# Designing a minibinder against UPF0102 protein SAMN04488090_1648

The target is UPF0102 protein SAMN04488090_1648 from Cytophagales, or possibly one domain of it.

Target sequence: MAEHLITGEKGEDMAAFFLQKSGYEVVGRNYRSGKAEIDLIIRKNDWLIFVEVKTRSGVAFGYPESFVSPVKAALLKRAAEEYIFAVDWKGPIRFDIVSIILSRESAEIRHFEDAIP

Starting binder sequence: SEEEELLEALKPEAEAQLRVLVREVEEMYERRVARGLGPDGEDGEGTALVLTFPEAVEFLASIMLEKIKAAQ

Modelled complex:
């Protein structure tokens, strides 16, 4: 399946806008390292935060936001290590999830801090 | 104001884009079910913004407006 058109650009746009209005600064988007991609890289206070954006249907009750497969988590952390080295970051880091749930009646954008073990 | 007028003018396209997004995520869910994969996740306590459909249209129109301003 092609990468989901809506979850690539539009979901990331919605997440970035939501996070900016919540006081975060977006410092990177779609950072790629090999097969891994970090959807958003953001800052607030002294934190550097790597964000996975998930967009899904509201008809499927439940949350994938706290679940990232071990393989996906490892790829994400490896890409983050490359970014950290590239910018010589020495401060704390965090891995967050933003979940976007869309239905014909509503949109829900939810931010889960420190959500990828 | 001029920004409010432009925002209102962007709403029809924002609504069209949002309806496409909703349809695409519904189709992705249907394909997942057809392949025997269940829905993902369960309810959590993260920080949330919950929008009615008209509010979501306005949210998306605001994003479109910001992109227009940044391109100028």
């Amino acid at each position: 399946m092609a990468e989901h058109l809506i979850t690539g650009e539009k979901g990331e746009d919605m997440a970035a806008f939501f996070l900016q209005k919540s006081g975060y600064e977006v410092v990177g988007r779609n950072y790629r390292s090999g097969k891994a991609e970090i959807d958003l890289i953001i800052r607030k206070n002294d934190w550097l935060i790597f964000v996975e954006v998930k967009t899904r249907s509201g008809v499927a009750f439940g949350y994938p936001e706290s679940f990232v497969s071990p393989v996906k988590a490892a790829l994400l952390k490896r890409a983050a290590e490359e970014y950290i080295f590239a910018v010589d970051w020495k401060g704390p880091i965090r891995f967050d999830i933003v979940s976007i749930i869309l239905s014909r009646e509503s949109a829900e954008i939810r931010h889960f801090e420190d959500a990828i073990p | 104001s001029e920004e409010e007028e432009l925002l209102e003018a962007l709403k029809p396209e924002a609504e069209a884009q949002l309806r496409v997004l909703v349809r695409e995520v519904e189709e992705m869910y249907e394909r997942r079910v057809a392949r025997g994969l269940g829905p993902d996740g369960e309810d959590g306590e993260g920080t949330a913004l919950v929008l009615t459909f008209p509010e979501a249209v306005e949210f998306l129109a605001s994003i479109m407006l910001e992109k227009i301003k940044a391109a100028q």

All structures and changes in binding described here are computed predictions, not measurements.

## Round 1

What do E26N in the binder's first helix and F53E and S62F in its second do together?

Result: Predicted binding is far weaker, and the starting design remains the baseline. In that design, E26 forms a salt bridge with target R104, F53 packs and makes a backbone hydrogen bond with target E105, and S62 rests on target F17. The variant cannot be placed reliably. A lost charge pair, an acid beside E105 and crowding at F17 could each contribute.

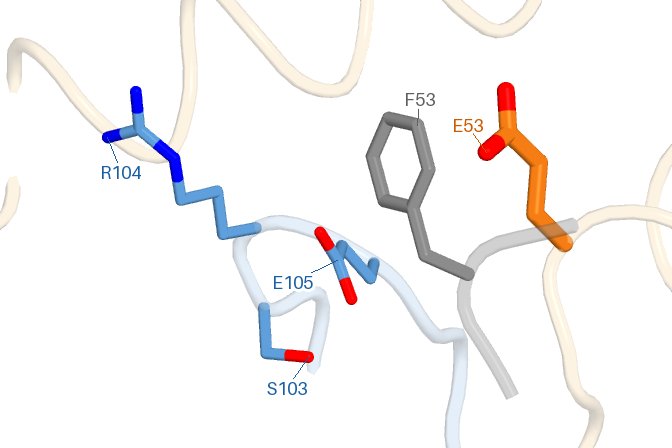
F53E is shown near target S103, R104 and E105, with the old side chain gray, the new one orange and target residues blue. Each close-up shows one of several predicted models, with close polar atoms joined by dashes; a bond that most other predictions lack is treated as absent in the text.

## Round 2

How does the binder fare with E24H, F53M and K67L?

Result: It is predicted to bind much worse, so the baseline stays. Binder E24 originally lies against target I6, and K67 pairs with target D13 despite the like charge of target K10 nearby. Leucine cannot form that salt bridge, and methionine lacks F53's flat ring. With no dependable model of the complex, the cause is unresolved.

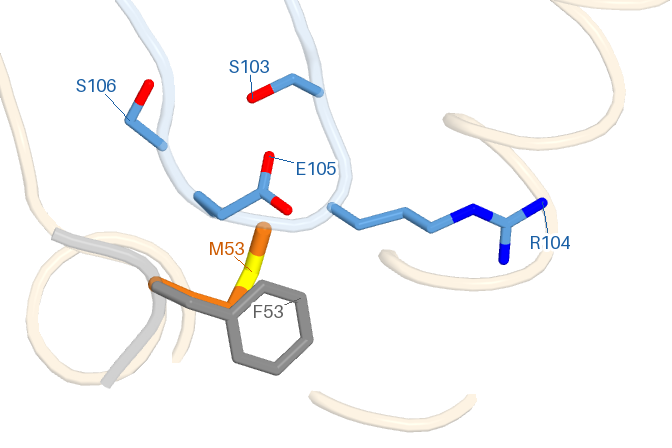
F53M is shown with target S103, R104, E105 and S106.

## Round 3

What follows from E45I, in the loop before the binder's strand?

Result: The variant ranks lower and is dropped. Binder E45 only grazes target R110 and F112, and the variant's placement is uncertain, so contacts do not explain the loss. A branched, hydrophobic side chain may suit this loop poorly.

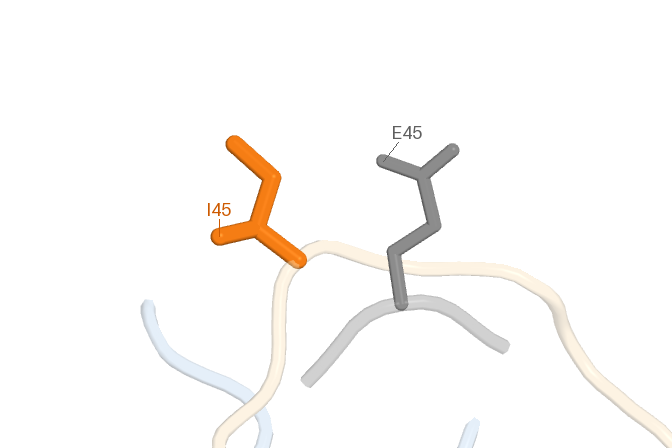
E45I is laid onto the earlier design's pose, with no target residue close enough to draw.

## Round 4

What is the combined effect of L21V, E24G and F59I?

Result: The binder is predicted to bind far more weakly, leaving the baseline in place. Binder L21 packs against target K10 and L102, E24 against I6, and F59 against M14, F17, F18 and I109. No reliable arrangement emerges for the variant. Every replacement shrinks a contacting side chain, and glycine can loosen a helix, so lost packing is a plausible shared cause.

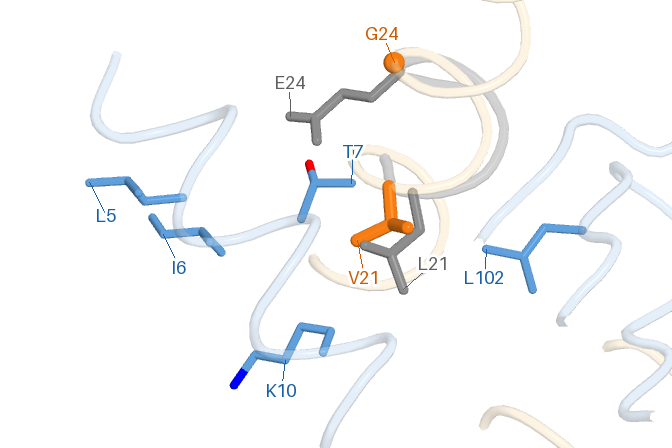
L21V and E24G are shown with target L5, I6, T7, K10 and L102.

## Round 5

Where do L21D, Y29R and D43Y leave the design?

Result: Predicted binding is weaker, and none is kept. The first two put charges where binder L21 meets target K10 and L102 and binder Y29 covers target S57, V59 and A60. In the loop, binder D43 only brushes target Y63 and R110. Charges in packing sites may be costly, but the new contacts are uncertain and no replacement is isolated.

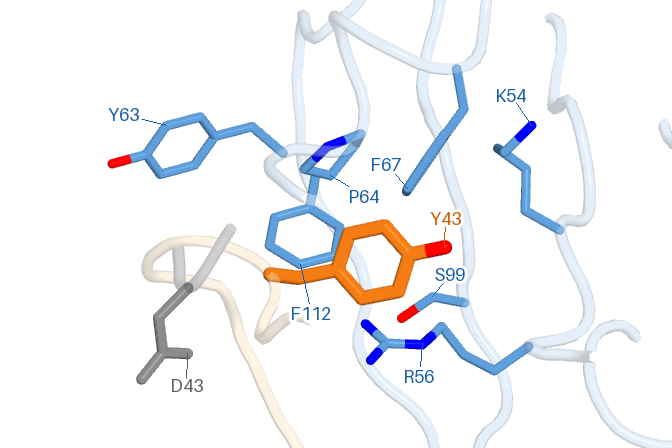
D43Y is shown with target K54, R56, Y63, P64, F67, S99 and F112.

## Round 6

What does A48L do in the binder's strand?

Result: The design is predicted to bind worse, and alanine stays. Binder A48 sits against target R110, between residues that hydrogen-bond to the target's backbone. Leucine may be too bulky for this close pairing, though the variant's position is too uncertain to confirm a clash.

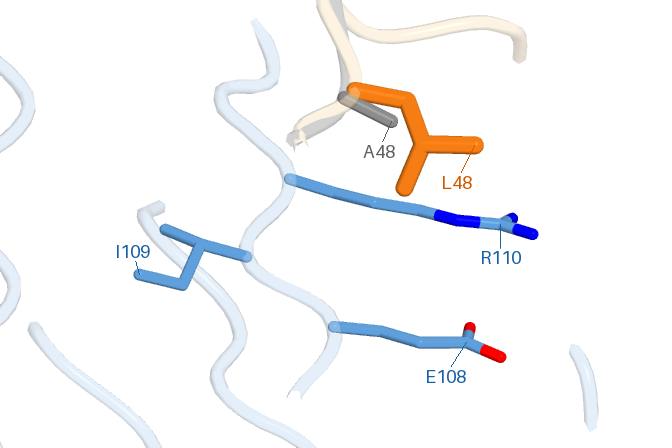
A48L is shown with target E108, I109 and R110.

## Round 7

What happens with L49H, one step along the strand?

Result: This design ranks lower than the baseline and is set aside. Binder L49 packs on target F18 and I109 and shares a backbone hydrogen bond with I109. The variant has no well-defined docking position. Polar histidine is probably a poorer partner for these hydrophobic side chains.

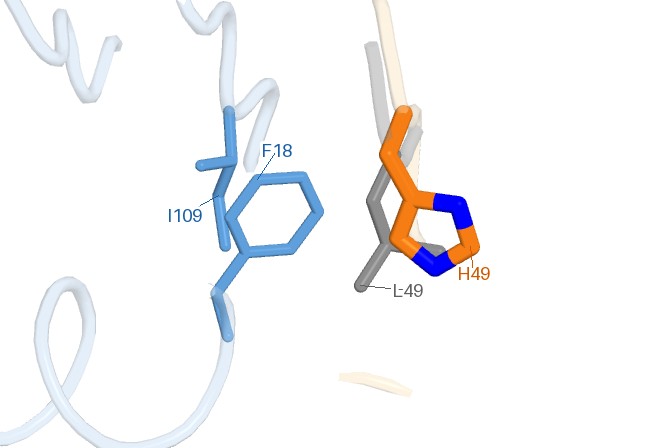
L49H is shown with target F18 and I109.

## Round 8

How does the charge reversal E42K in the binder's loop play out?

Result: Predicted binding is about the same, so E42 stays. The glutamate makes only glancing contact with target G62, whereas lysine lies against target F112. That added contact brings no clear gain.

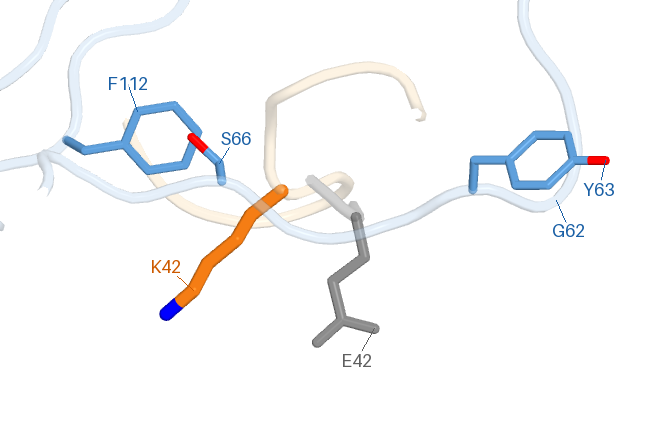
E42K is shown with target G62, Y63, S66 and F112.

## Round 9

What comes of L21M in the binder's first helix?

Result: The binder is predicted to bind more tightly and becomes the baseline. Methionine keeps leucine's contacts with target K10 and L102, extends to T7 and M14, and hydrogen-bonds to T7 through its own backbone. Binder V20 also gains contact with target I6, and V25 with T55.

A longer, flexible hydrophobic side chain seems to fill this site better. That fits the losses with valine and aspartate here, although both came with other replacements.

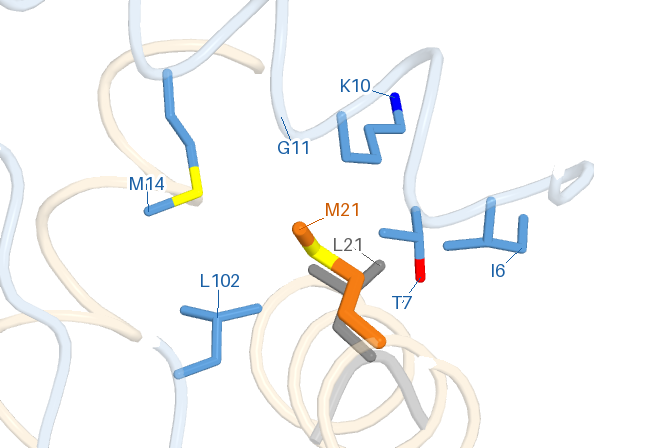
L21M is shown with target I6, T7, K10, G11, M14 and L102.

## Round 10

What does T47D do at the start of the binder's strand?

Result: The variant ranks about level with the baseline and is not adopted. Both residues make a backbone hydrogen bond with target H111. Aspartate brings a like charge near target E113 without evident cost, suggesting that the backbone matters more here than the side chain.

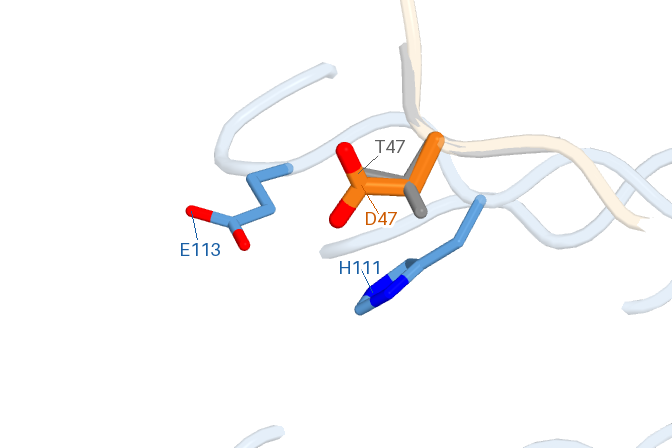
T47D is shown with target H111 and E113.

## Round 11

How does the binder's strand respond to L49D?

Result: Predicted binding is weaker, so leucine remains. Aspartate retains the backbone hydrogen bond with target I109 and still touches F18, but no longer packs on I109. Together with L49H, this suggests that the position needs a hydrophobic side chain as well as backbone pairing.

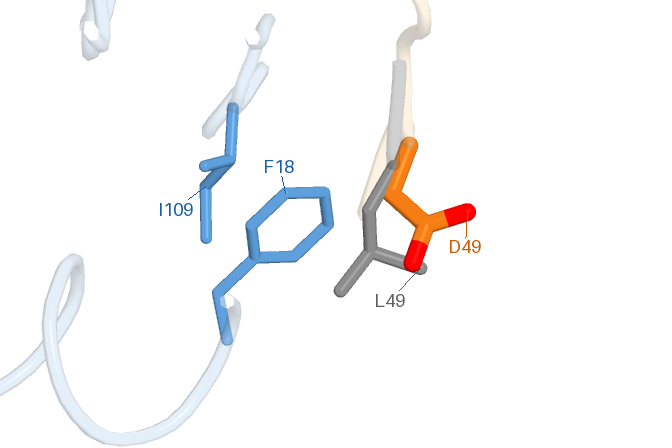
L49D is shown with target F18 and I109.

## Round 12

What is the effect of E45Q in the binder's loop?

Result: Predicted binding hardly changes, and the baseline holds. Glutamate skims target R110, while glutamine skims R110 and F112. The charge appears dispensable, though the earlier loss with isoleucine hints that a polar side chain is preferred.

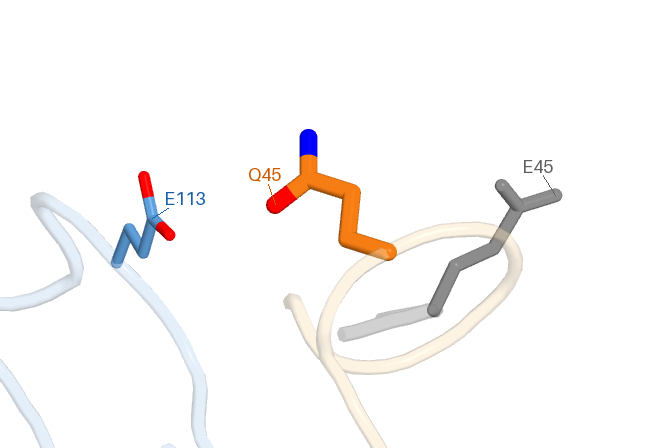
E45Q is shown with target E113.

## Round 13

What does D43Q do in the same loop?

Result: The design ranks higher, and Q43 joins M21 in the baseline. Binder D43 has only faint contacts with target P64, E65, S66 and F112, whereas glutamine packs against F112. Extra reach and the removal of a negative charge near E65 may both help. Tyrosine here came with other replacements, so it says little about the ideal size.

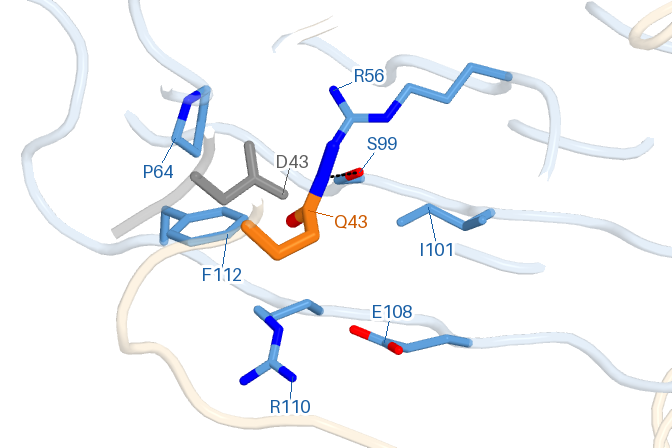
D43Q is shown with target R56, P64, S99, I101, E108, R110 and F112.

## Round 14

How does F59Y fare in the binder's second helix?

Result: It is predicted to bind about as well as the baseline, which keeps F59. Tyrosine still packs on target M14, F17 and I109 and adds hydrogen bonds to the backbone of M14 and F18. However, packing on F18 is lost, as are contacts of binder P39 with target F61 and binder D40 with target R56. The gains and losses may cancel.

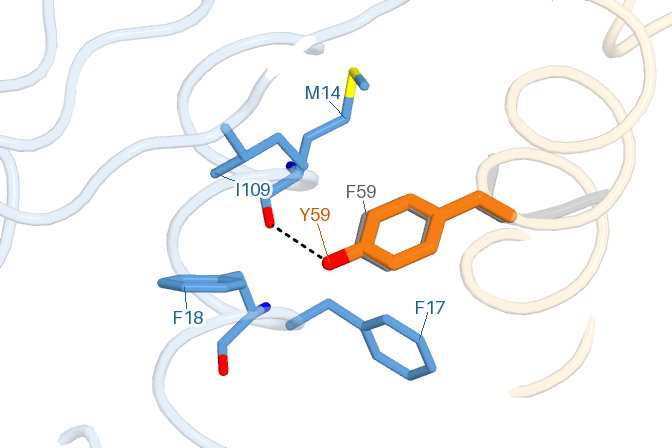
F59Y is shown with target M14, F17, F18 and I109.

## Round 15

What happens when F59Y is combined with Q17L and I63A?

Result: Predicted binding is stronger, and all three enter the baseline. In the binder's first helix, L17 gives up glutamine's hydrogen bond to target K10 but packs on both K10 and I6. In the second, Y59 contacts target F17, F18 and I109, and A63 keeps D13 and F17; both positions lose M14. Binder L18 newly meets target L102, E24 meets H4, and L60 meets K10.

Alanine may make room for the helices to settle while leucine adds hydrophobic contact. F59Y alone makes little difference, so the gain probably needs at least one of its companions, but neither is isolated.

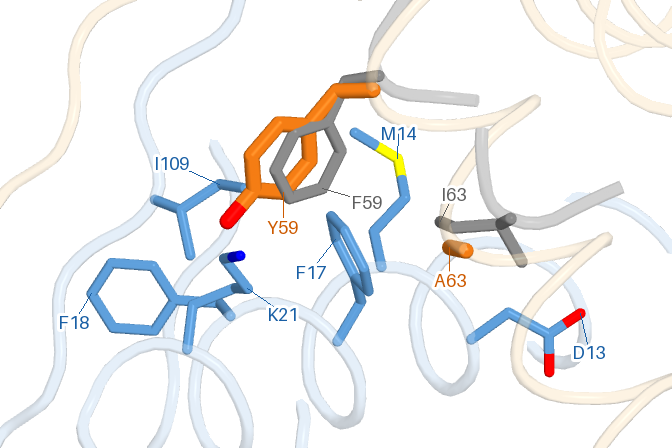
F59Y and I63A are shown with target D13, M14, F17, F18, K21 and I109.

## Round 16

What do L17P, E26R and G38W do together?

Result: The variant ranks far lower and is discarded. Binder L17 packs on target I6 and K10, E26 pairs with target R104, and the loop's G38 has no consistent contact. The new complex cannot be modelled with confidence. Proline could disrupt the helix, arginine could repel R104, and tryptophan could restrict the loop.

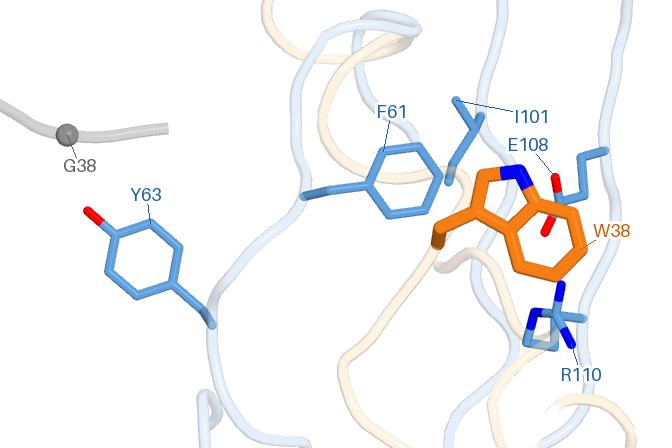
G38W is laid onto the earlier design's pose, with target F61, Y63, I101, E108 and R110.

## Round 17

How does the binder's second helix respond to Y59R?

Result: The design is predicted to bind more weakly, and tyrosine stays. Arginine touches target F17 but loses tyrosine's packing on F18 and I109. Since phenylalanine and tyrosine perform similarly, this hydrophobic patch appears to prefer an aromatic ring to a flexible, charged chain.

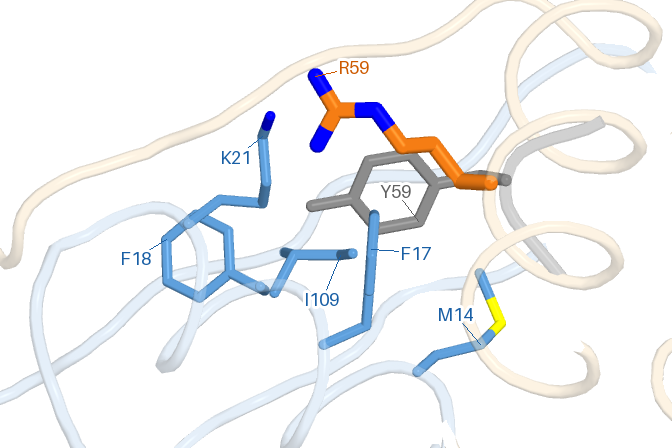
Y59R is shown with target M14, F17, F18, K21 and I109.

## The overall best design

The round 15 design is the best, carrying Q17L, L21M, D43Q, F59Y and I63A. It is predicted to bind far better than the start, with a confidently modelled interface.

Final binder sequence: SEEEELLEALKPEAEALLRVMVREVEEMYERRVARGLGPDGEQGEGTALVLTFPEAVEYLASAMLEKIKAAQ

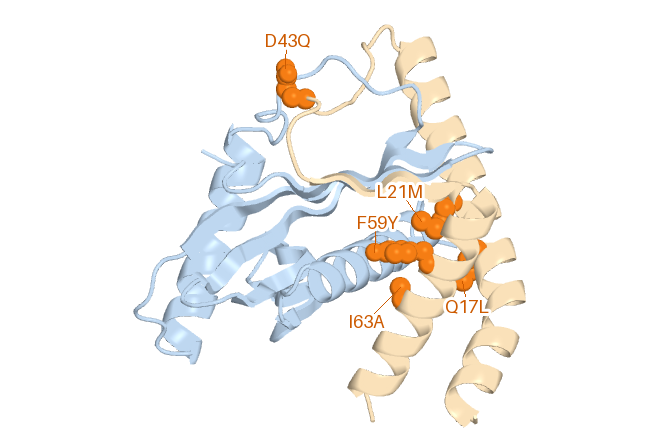
The final complex shows the target in pale blue and the binder in pale orange, with side chains that differ from the start as orange spheres.

## What this target wants from a binder

The predictions favor hydrophobic packing from both binder helices. Position 21 does best with methionine, against target I6, T7, K10 and L102. Position 59 suits phenylalanine or tyrosine, against target F17, F18 and I109. Leucine at 17 and alanine at 63 are favored as a set with Y59.

Along the binder's strand, the models retain backbone pairing of T47, L49 and L51 with target H111, I109 and A107. They favor a small side chain at 48 and a hydrophobic one at 49. In the loop, they favor glutamine at 43, which ends up sharing a backbone hydrogen bond with target Y63, and a polar residue at 45.

Binder E26 and K67 keep their salt bridges with target R104 and D13, and F53 stays against target E105. These seem worth preserving, although they are only ever changed in groups. The predictions argue against histidine or aspartate at 49, arginine at 59, leucine at 48 and isoleucine at 45, and more tentatively against proline or glycine in the first helix.